Side-chain replacements in a minibinder for a STAS/SEC14 domain-containing protein

The target is a STAS/SEC14 domain-containing protein from Sphingomonadales.

Target sequence: MFEITVDHERRLLRIVMHGFWDTEIMTAYSKAVREKLGELQRTVGCGYILINMVDYPIQSKEVAEGHAANLRIVKGRGEARVALVMQSALSKLQAARVAFDTGHSTFHSEAEALAWLFPEPRPPE

Starting binder: HEEEEEETEEERLRRQLEEAMKILIEYKKFLIDVIESGEASEEELEEAIEELKEVVKKVKKLIKKLQ

In silico complex, binder last:
């Protein structure tokens, strides 16, 4: 399944993915992400996308290609920086094969991805 | 709704096993394809093989619990 969170203050779309998907879930996800991205673009703009795939196993070719298609659309529309969080070597290989031209960056942890997306930390001072 | 149907432990284990088997099948198919294409480094292949072994262990564990 998936969860999509919009952070207007940071102009961030945060996505979390879980489990083994079929094409019905992939279709629902593609629709939901398009709607949330559109909402953010119409309000404050979307500069950053974080996709947490830590609990997202290797997928079928159809689902993986669906993700690649979504990422190509994002690349074609704008300047959003896309960070993928992946800990599986096989999942990284799958993403590299199907999405090599999407301009995304891959990180081992959400903390590393956030540091790359927002390189100037907010000090408590 | 005094008597709500709850998933039994056996039903949960069977669903978990079915999902693990689907994941294992996709891991195997993709790993073979990557090996045949030569796109992965030796390090990437070694890590992928270790991940496949972990999925196999999970499947074996689930089968044992259902016996």
């Amino acid at each position: 399944m998936f969860e999509i969170t919009v952070d207007h203050e940071r102009r961030l779309l945060r996505i979390v993915m879980h489990g083994f998907w079929d094409t019905e879930i992939m279709t629902a996800y593609s629709k939901a992400v398009r709607e949330k991205l559109g909402e953010l673009q119409r309000t404050v703009g979307c500069g950053y996308i974080l996709i947490n795939m830590v609990d997202y196993p290797i997928q079928s070719k159809e689902v993986a290609e669906g993700h690649a298609a979504n990422l190509r659309i994002v690349k074609g529309r704008g300047e959003a920086r896309v960070a993928l969080v992946m800990q599986s070597a096989l999942s990284k290989l799958q993403a590299a094969r199907v999405a090599f031209d999407t301009g995304h960056s891959t990180f081992h942890s959400e903390a590393e991805a956030l540091a790359w997306l927002f390189p100037e930390p907010r000090p408590p001072e | 709704h005094e008597e709500e149907e709850e998933e039994t432990e056996e039903e949960r284990l069977r669903r978990q096993l079915e999902e693990a088997m689907k994941i294992l099948i996709e891991y195997k198919k993709f790993l073979i394809d990557v090996i045949e294409s030569g796109e992965a480094s030796e390090e990437e292949l070694e890590e992928a093989i270790e991940e496949l072994k972990e999925v196999v262990k999970k499947v074996k564990k689930l089968i044992k619990k259902l016996q």

All structures and effects on binding described here are computed predictions, not measurements.

The first step replaces K with E at position 22, F with H at 30, E with A at 39 and E with Y at 44. Once these are introduced, the predicted interaction weakens, and the starting binder remains the parent sequence, the best design so far. The original residues meet target F20, the patch around L90, R97 and L93, respectively. The variant cannot be placed reliably, so its own contacts are unknown.

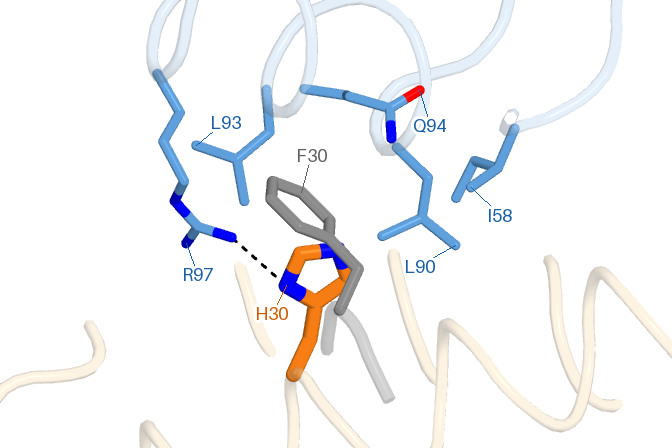
F to H at position 30 beside target I58, L90, L93, Q94 and R97, with the old side chain gray, the new orange and the target's residues blue. Here and below, any dashes link polar atoms that lie close in one sampled model; the description keeps to bonds found in a majority of the models.

The second step changes F to M at position 30, E to R at 44, E to F at 47 and E to D at 51. For predicted binding, the combination is detrimental. Again no dependable complex emerges. Binder E51 hydrogen-bonds to target S88 and the backbone of A89 and L90, which a shorter aspartate might not reach.

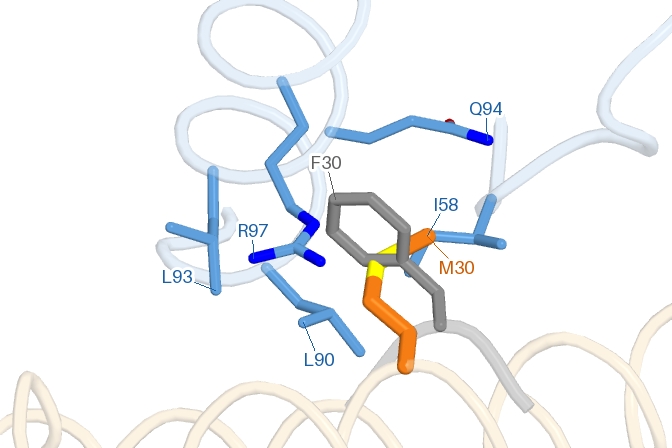
F to M at position 30 beside target I58, L90, L93, Q94 and R97.

Next come Y to T at position 27 and F to L at 30. This variant may well bind more tightly in the model, and it becomes the parent sequence. Both smaller residues still touch target I58, while T27 gives up L90 and L30 gives up R97. The binder shifts, suggesting that less bulk lets its first helix settle differently.

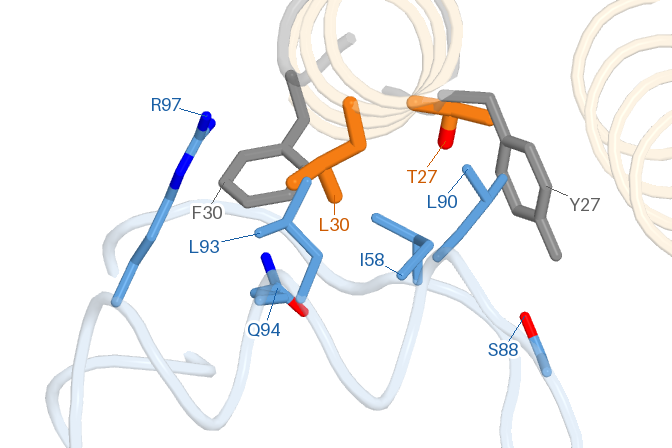
Y to T at position 27 and F to L at 30 beside target I58, L90, L93 and Q94.

The fourth step changes T to Q at position 27 and D to E at 33. Judged against the parent sequence, the predicted hold is far looser. Both replacements lengthen a contacting side chain: T27 rests on target I58, and D33 forms a salt bridge with R97. With no reliable structure, the cause stays open.

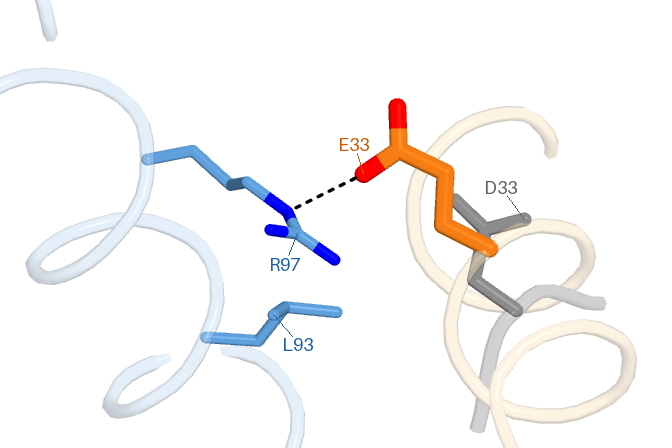
D to E at position 33 beside target L93 and R97.

Once L to F at position 30 and V to L at 55 are introduced, the modelled interaction persists essentially unaltered, and the parent sequence stays. The ring trades target L90 for R97, while position 55 touches F20 either way. Phenylalanine thus seems tolerable at 30, hinting that the earlier gain owes more to position 27.

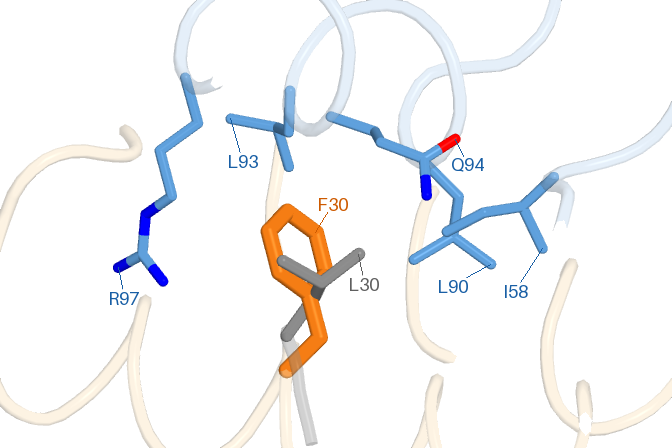
L to F at position 30 beside target I58, L90, L93, Q94 and R97, with the old binder laid onto the new pose.

The sixth step brings H to S at position 1 and A to Q at 20. For predicted binding, the pair is beneficial and is carried forward. Neither position touches the target steadily before or after, so any effect is presumably indirect. The binder shifts, and its E19 moves away from the like-charged target E62 to hydrogen-bond with the backbone of F20.

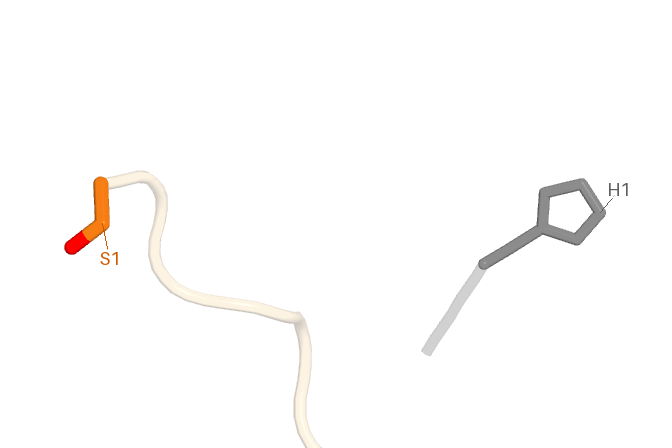
H to S at position 1, with the old binder laid onto the new pose and no target residue close enough to draw.

Taken alone, T to Y at position 27 may well give looser binding in the model, and threonine stays. The ring adds target I58 to the existing L90 contact, but binder E26 loses I58, L31 loses L90 and E19 loses its hydrogen bond. A large residue here appears to displace its neighbors.

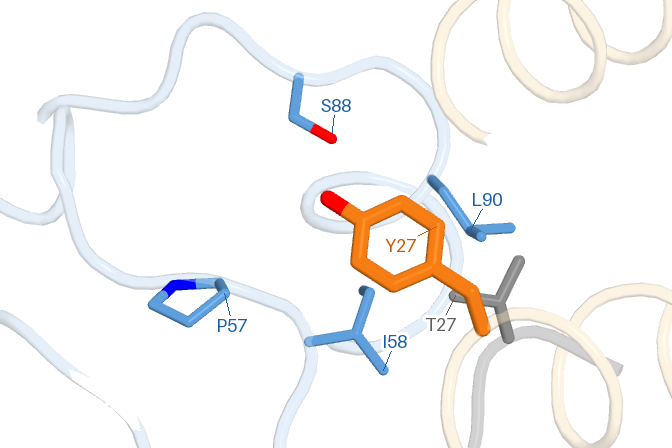
T to Y at position 27 beside target P57, I58, S88 and L90.

The eighth step changes L to I at position 30 and A to G at 40. Against the parent sequence, the predicted hold is looser. Position 30 exchanges target L90 for I58, while position 40 only grazes L93 in either form. Branching near the backbone may suit the helix less well, or glycine may loosen the loop.

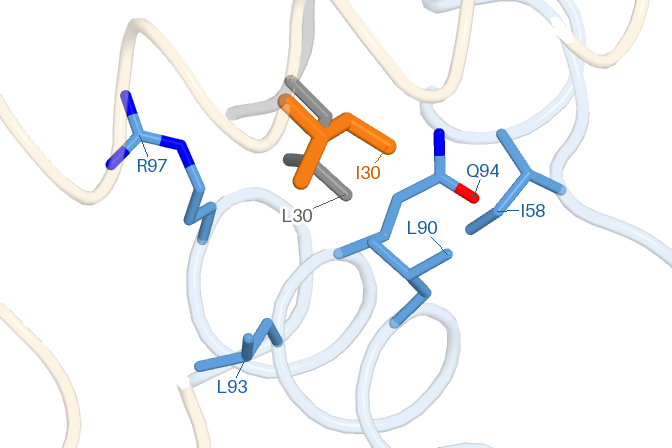
L to I at position 30 beside target I58, L90, L93, Q94 and R97.

Once E to L at position 19 is introduced, the predicted interaction strengthens, giving a new parent sequence. Leucine forfeits the hydrogen bond to target F20 but lies against F20, W21 and D22, and binder K22 gains a salt bridge with E62. A nonpolar side chain plausibly suits this aromatic loop better than an acid placed near other acids.

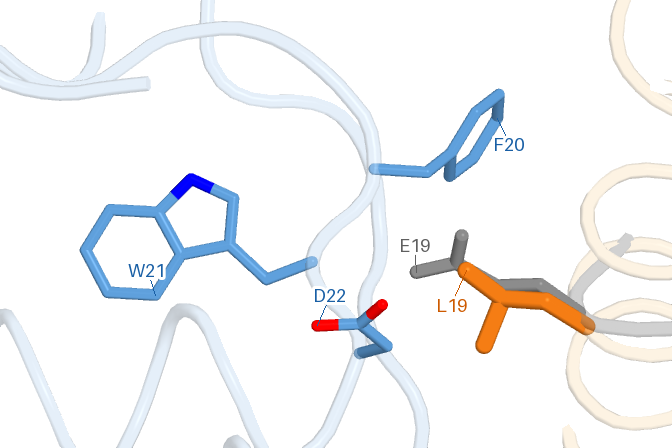
E to L at position 19 beside target F20, W21 and D22, with the old binder laid onto the new pose.

The tenth step changes A to P at position 48 and E to I at 51. For predicted binding, this is severely detrimental and is discarded. Both positions still touch target L90, but isoleucine cannot make the hydrogen bonds to S88 and the backbone of A89 and L90. Proline may also distort the binder's second helix.

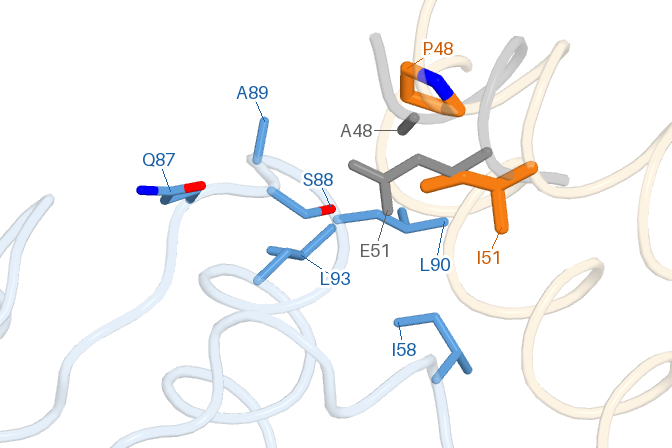
A to P at position 48 and E to I at 51 beside target S88, A89, L90 and L93.

Next are R to I at position 15, Q to K at 20, E to A at 51 and K to Q at 58. This variant may well bind less tightly than the parent sequence in the model. Positions 20 and 58 keep touching target F20, but position 15 loses its salt bridge with D22, and A51 merely brushes L90. Either loss of polar contact could be responsible.

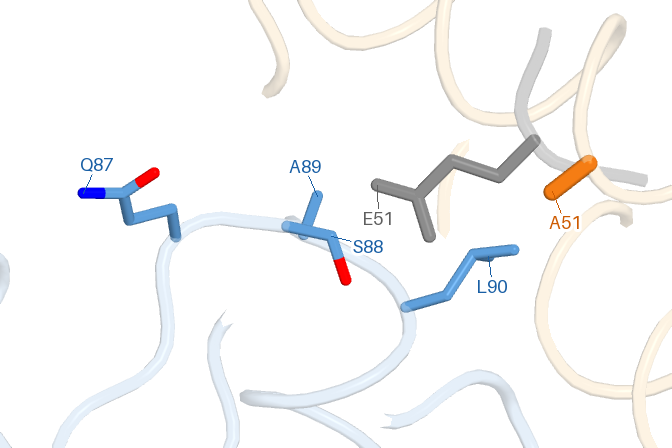
E to A at position 51 beside target Q87, S88, A89 and L90.

The twelfth step changes E to L at position 26 and S to D at 37. Compared with the parent sequence, the predicted hold is looser. Binder L26 lies against target F20, I58 and S60, and D37 pairs with R97. However, the hydrogen bond from position 26 to the K61 backbone disappears and binder L19 leaves W21 and D22, losses that apparently outweigh the gains.

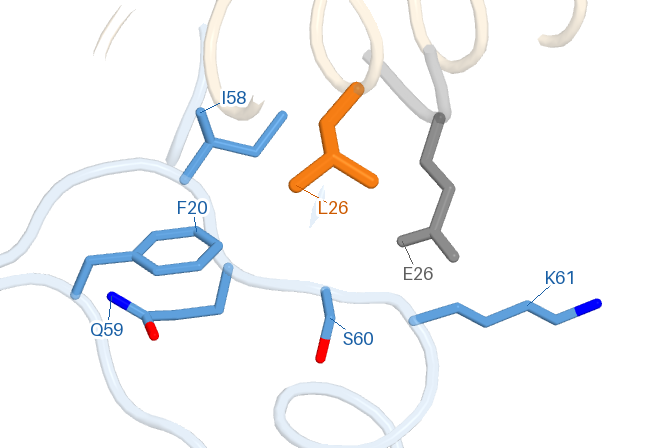
E to L at position 26 beside target F20, I58, S60 and K61.

Once R to T at position 15 and D to N at 33 are introduced, the computed interaction weakens, and neither is kept. Threonine loses the salt bridge with target D22, and asparagine rests on R97 without the previous hydrogen bond. Both remove a charge complementary to the target, a likely cost.

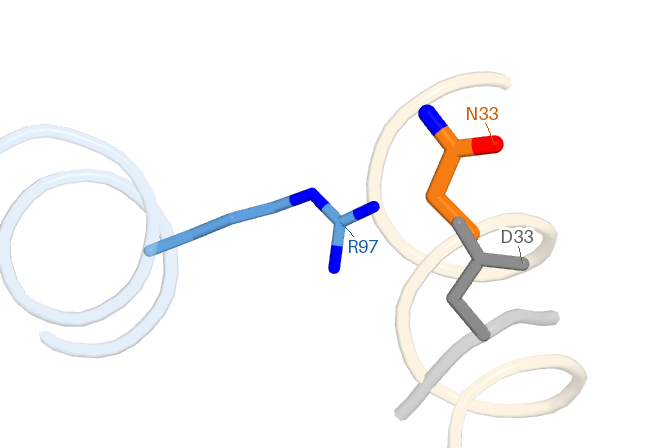
D to N at position 33 beside target R97.

The fourteenth step changes E to I at position 2 and K to D at 58. For predicted binding, the pair is neutral and is not adopted. Position 2 has no lasting contact in either form, and binder position 58 loses target F20, a contact that therefore seems dispensable.

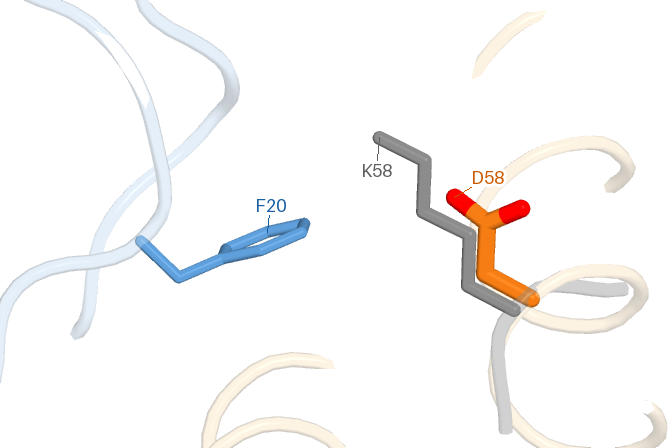
K to D at position 58 beside target F20.

Taken alone, E to M at position 44 is predicted to bind about as tightly as the parent sequence, which stays. Glutamate only skims target A89, whereas methionine lies across A89, K92 and L93. The extra packing brings no evident advantage.

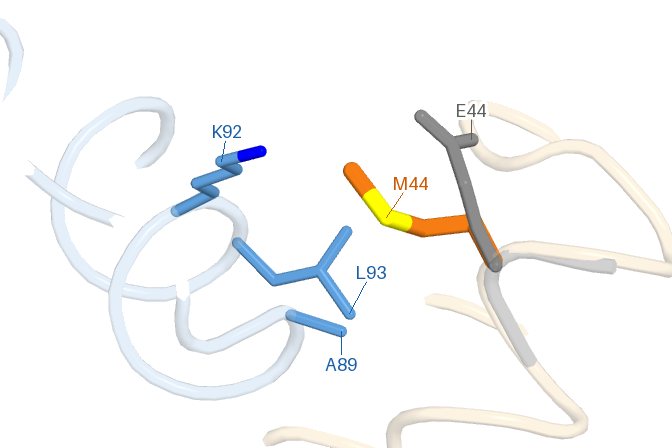
E to M at position 44 beside target A89, K92 and L93.

The sixteenth step combines E to R at position 4, I to G at 32, E to M at 44 and V to L at 55. Judged against the parent sequence, the predicted hold is firmer, and all four are retained. Binder M44 covers target A89 and L93, L55 sits more fully on F20, and T27 regains I58, while positions 4 and 32 stay clear of the target. Since M44 was neutral alone, the gain seems to need at least one of the other replacements.

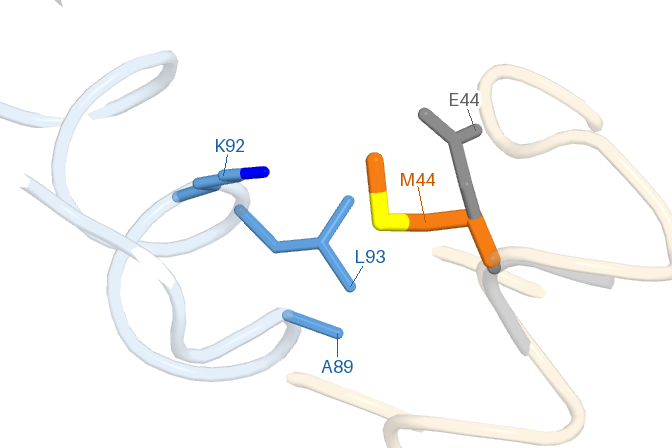
E to M at position 44 beside target A89, K92 and L93.

Once R to Y at position 15 and L to W at 31 are introduced, the predicted interaction weakens sharply, and both are dropped. The parent's R15 only lightly touches target D22, whereas L31 rests on L90; neither new ring finds a steady partner. Binder K22 and E26 also lose their bonds to E62 and K61, suggesting that tryptophan fits poorly and disturbs the helix's placement.

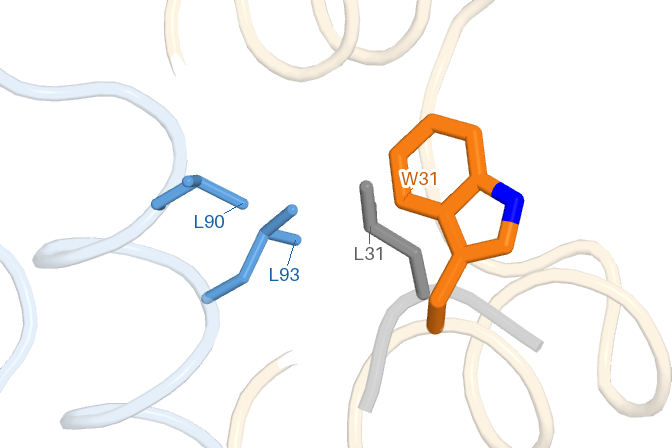
L to W at position 31 beside target L90 and L93.

The eighteenth step changes M to Q at position 21 and E to R at 50. For predicted binding, this is neutral, and the parent sequence stands. Neither position has a steady target contact before or after, consistent with that indifference.

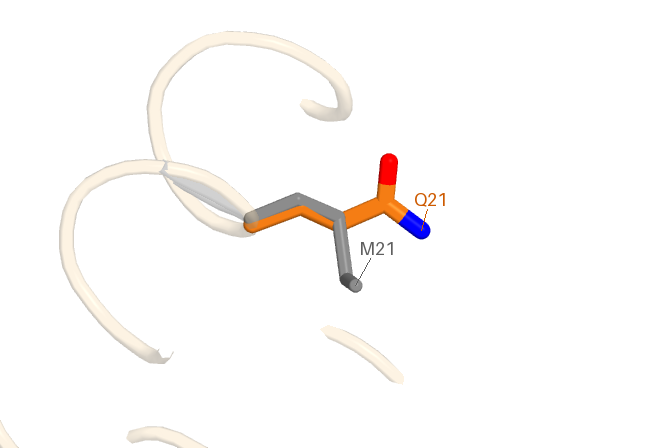
M to Q at position 21, with no target residue close enough to draw.

The nineteenth step changes L to E at position 19, E to I at 39, E to L at 51 and L to V at 52. This variant is predicted to bind far less tightly and is set aside. Position 19 loses target W21 and D22, position 39 trades its R97 salt bridge for contact with A96, and position 52 loses its slight touch on L90. Binder L51 still meets S88 and L90, but without hydrogen bonds. These losses probably compound one another.

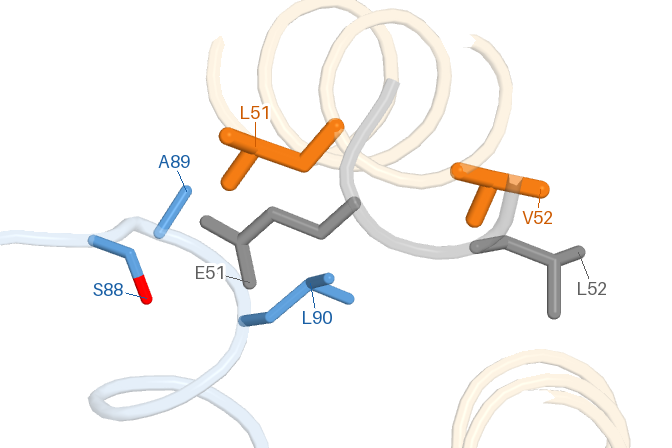
E to L at position 51 and L to V at 52 beside target S88, A89 and L90.

The best design overall comes from the sixteenth step. It carries S1, R4, L19, Q20, T27, L30, G32, M44 and L55, and is predicted to bind far better than the starting binder, with a confidently modelled interface.

Final binder: SEEREEETEEERLRRQLELQMKILIETKKLLGDVIESGEASEEMLEEAIEELKELVKKVKKLIKKLQ

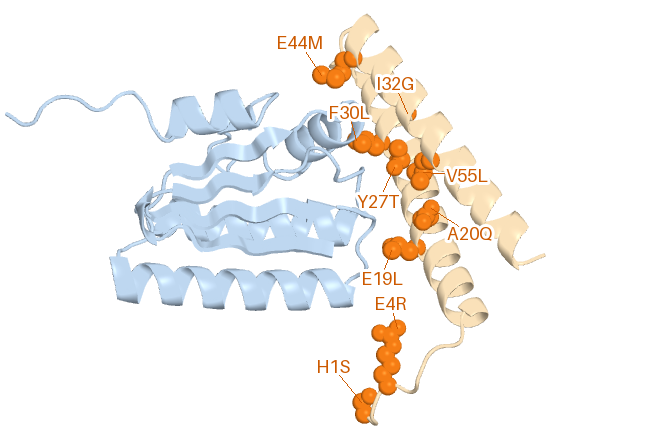
The whole final complex, with the target pale blue, the binder pale orange and side chains that differ from the start as orange spheres.

The predictions favor nonpolar cover for two regions of this target. Around target F20, binder L19, I23 and L55 provide it, with leucine preferred to glutamate at 19. Across target I58 and the helix from A89 to Q94, the work falls to binder T27, L30, L31, V34, M44 and A48. Position 27 favors small threonine over tyrosine, while 30 appears to accept leucine or phenylalanine.

The favored designs also keep polar anchors: binder E51 bonding to target S88 and the A89 and L90 backbone, E26 to the K61 backbone, K22 to E62 and E39 to R97. Every variant replacing E51 fares worse, although always in company with other replacements. With the same reservation, the predictions argue against leucine at 26, tryptophan at 31, proline at 48 and removing the charges at 15 and 33. Added packing seems a poor exchange wherever it costs these hydrogen bonds and salt bridges.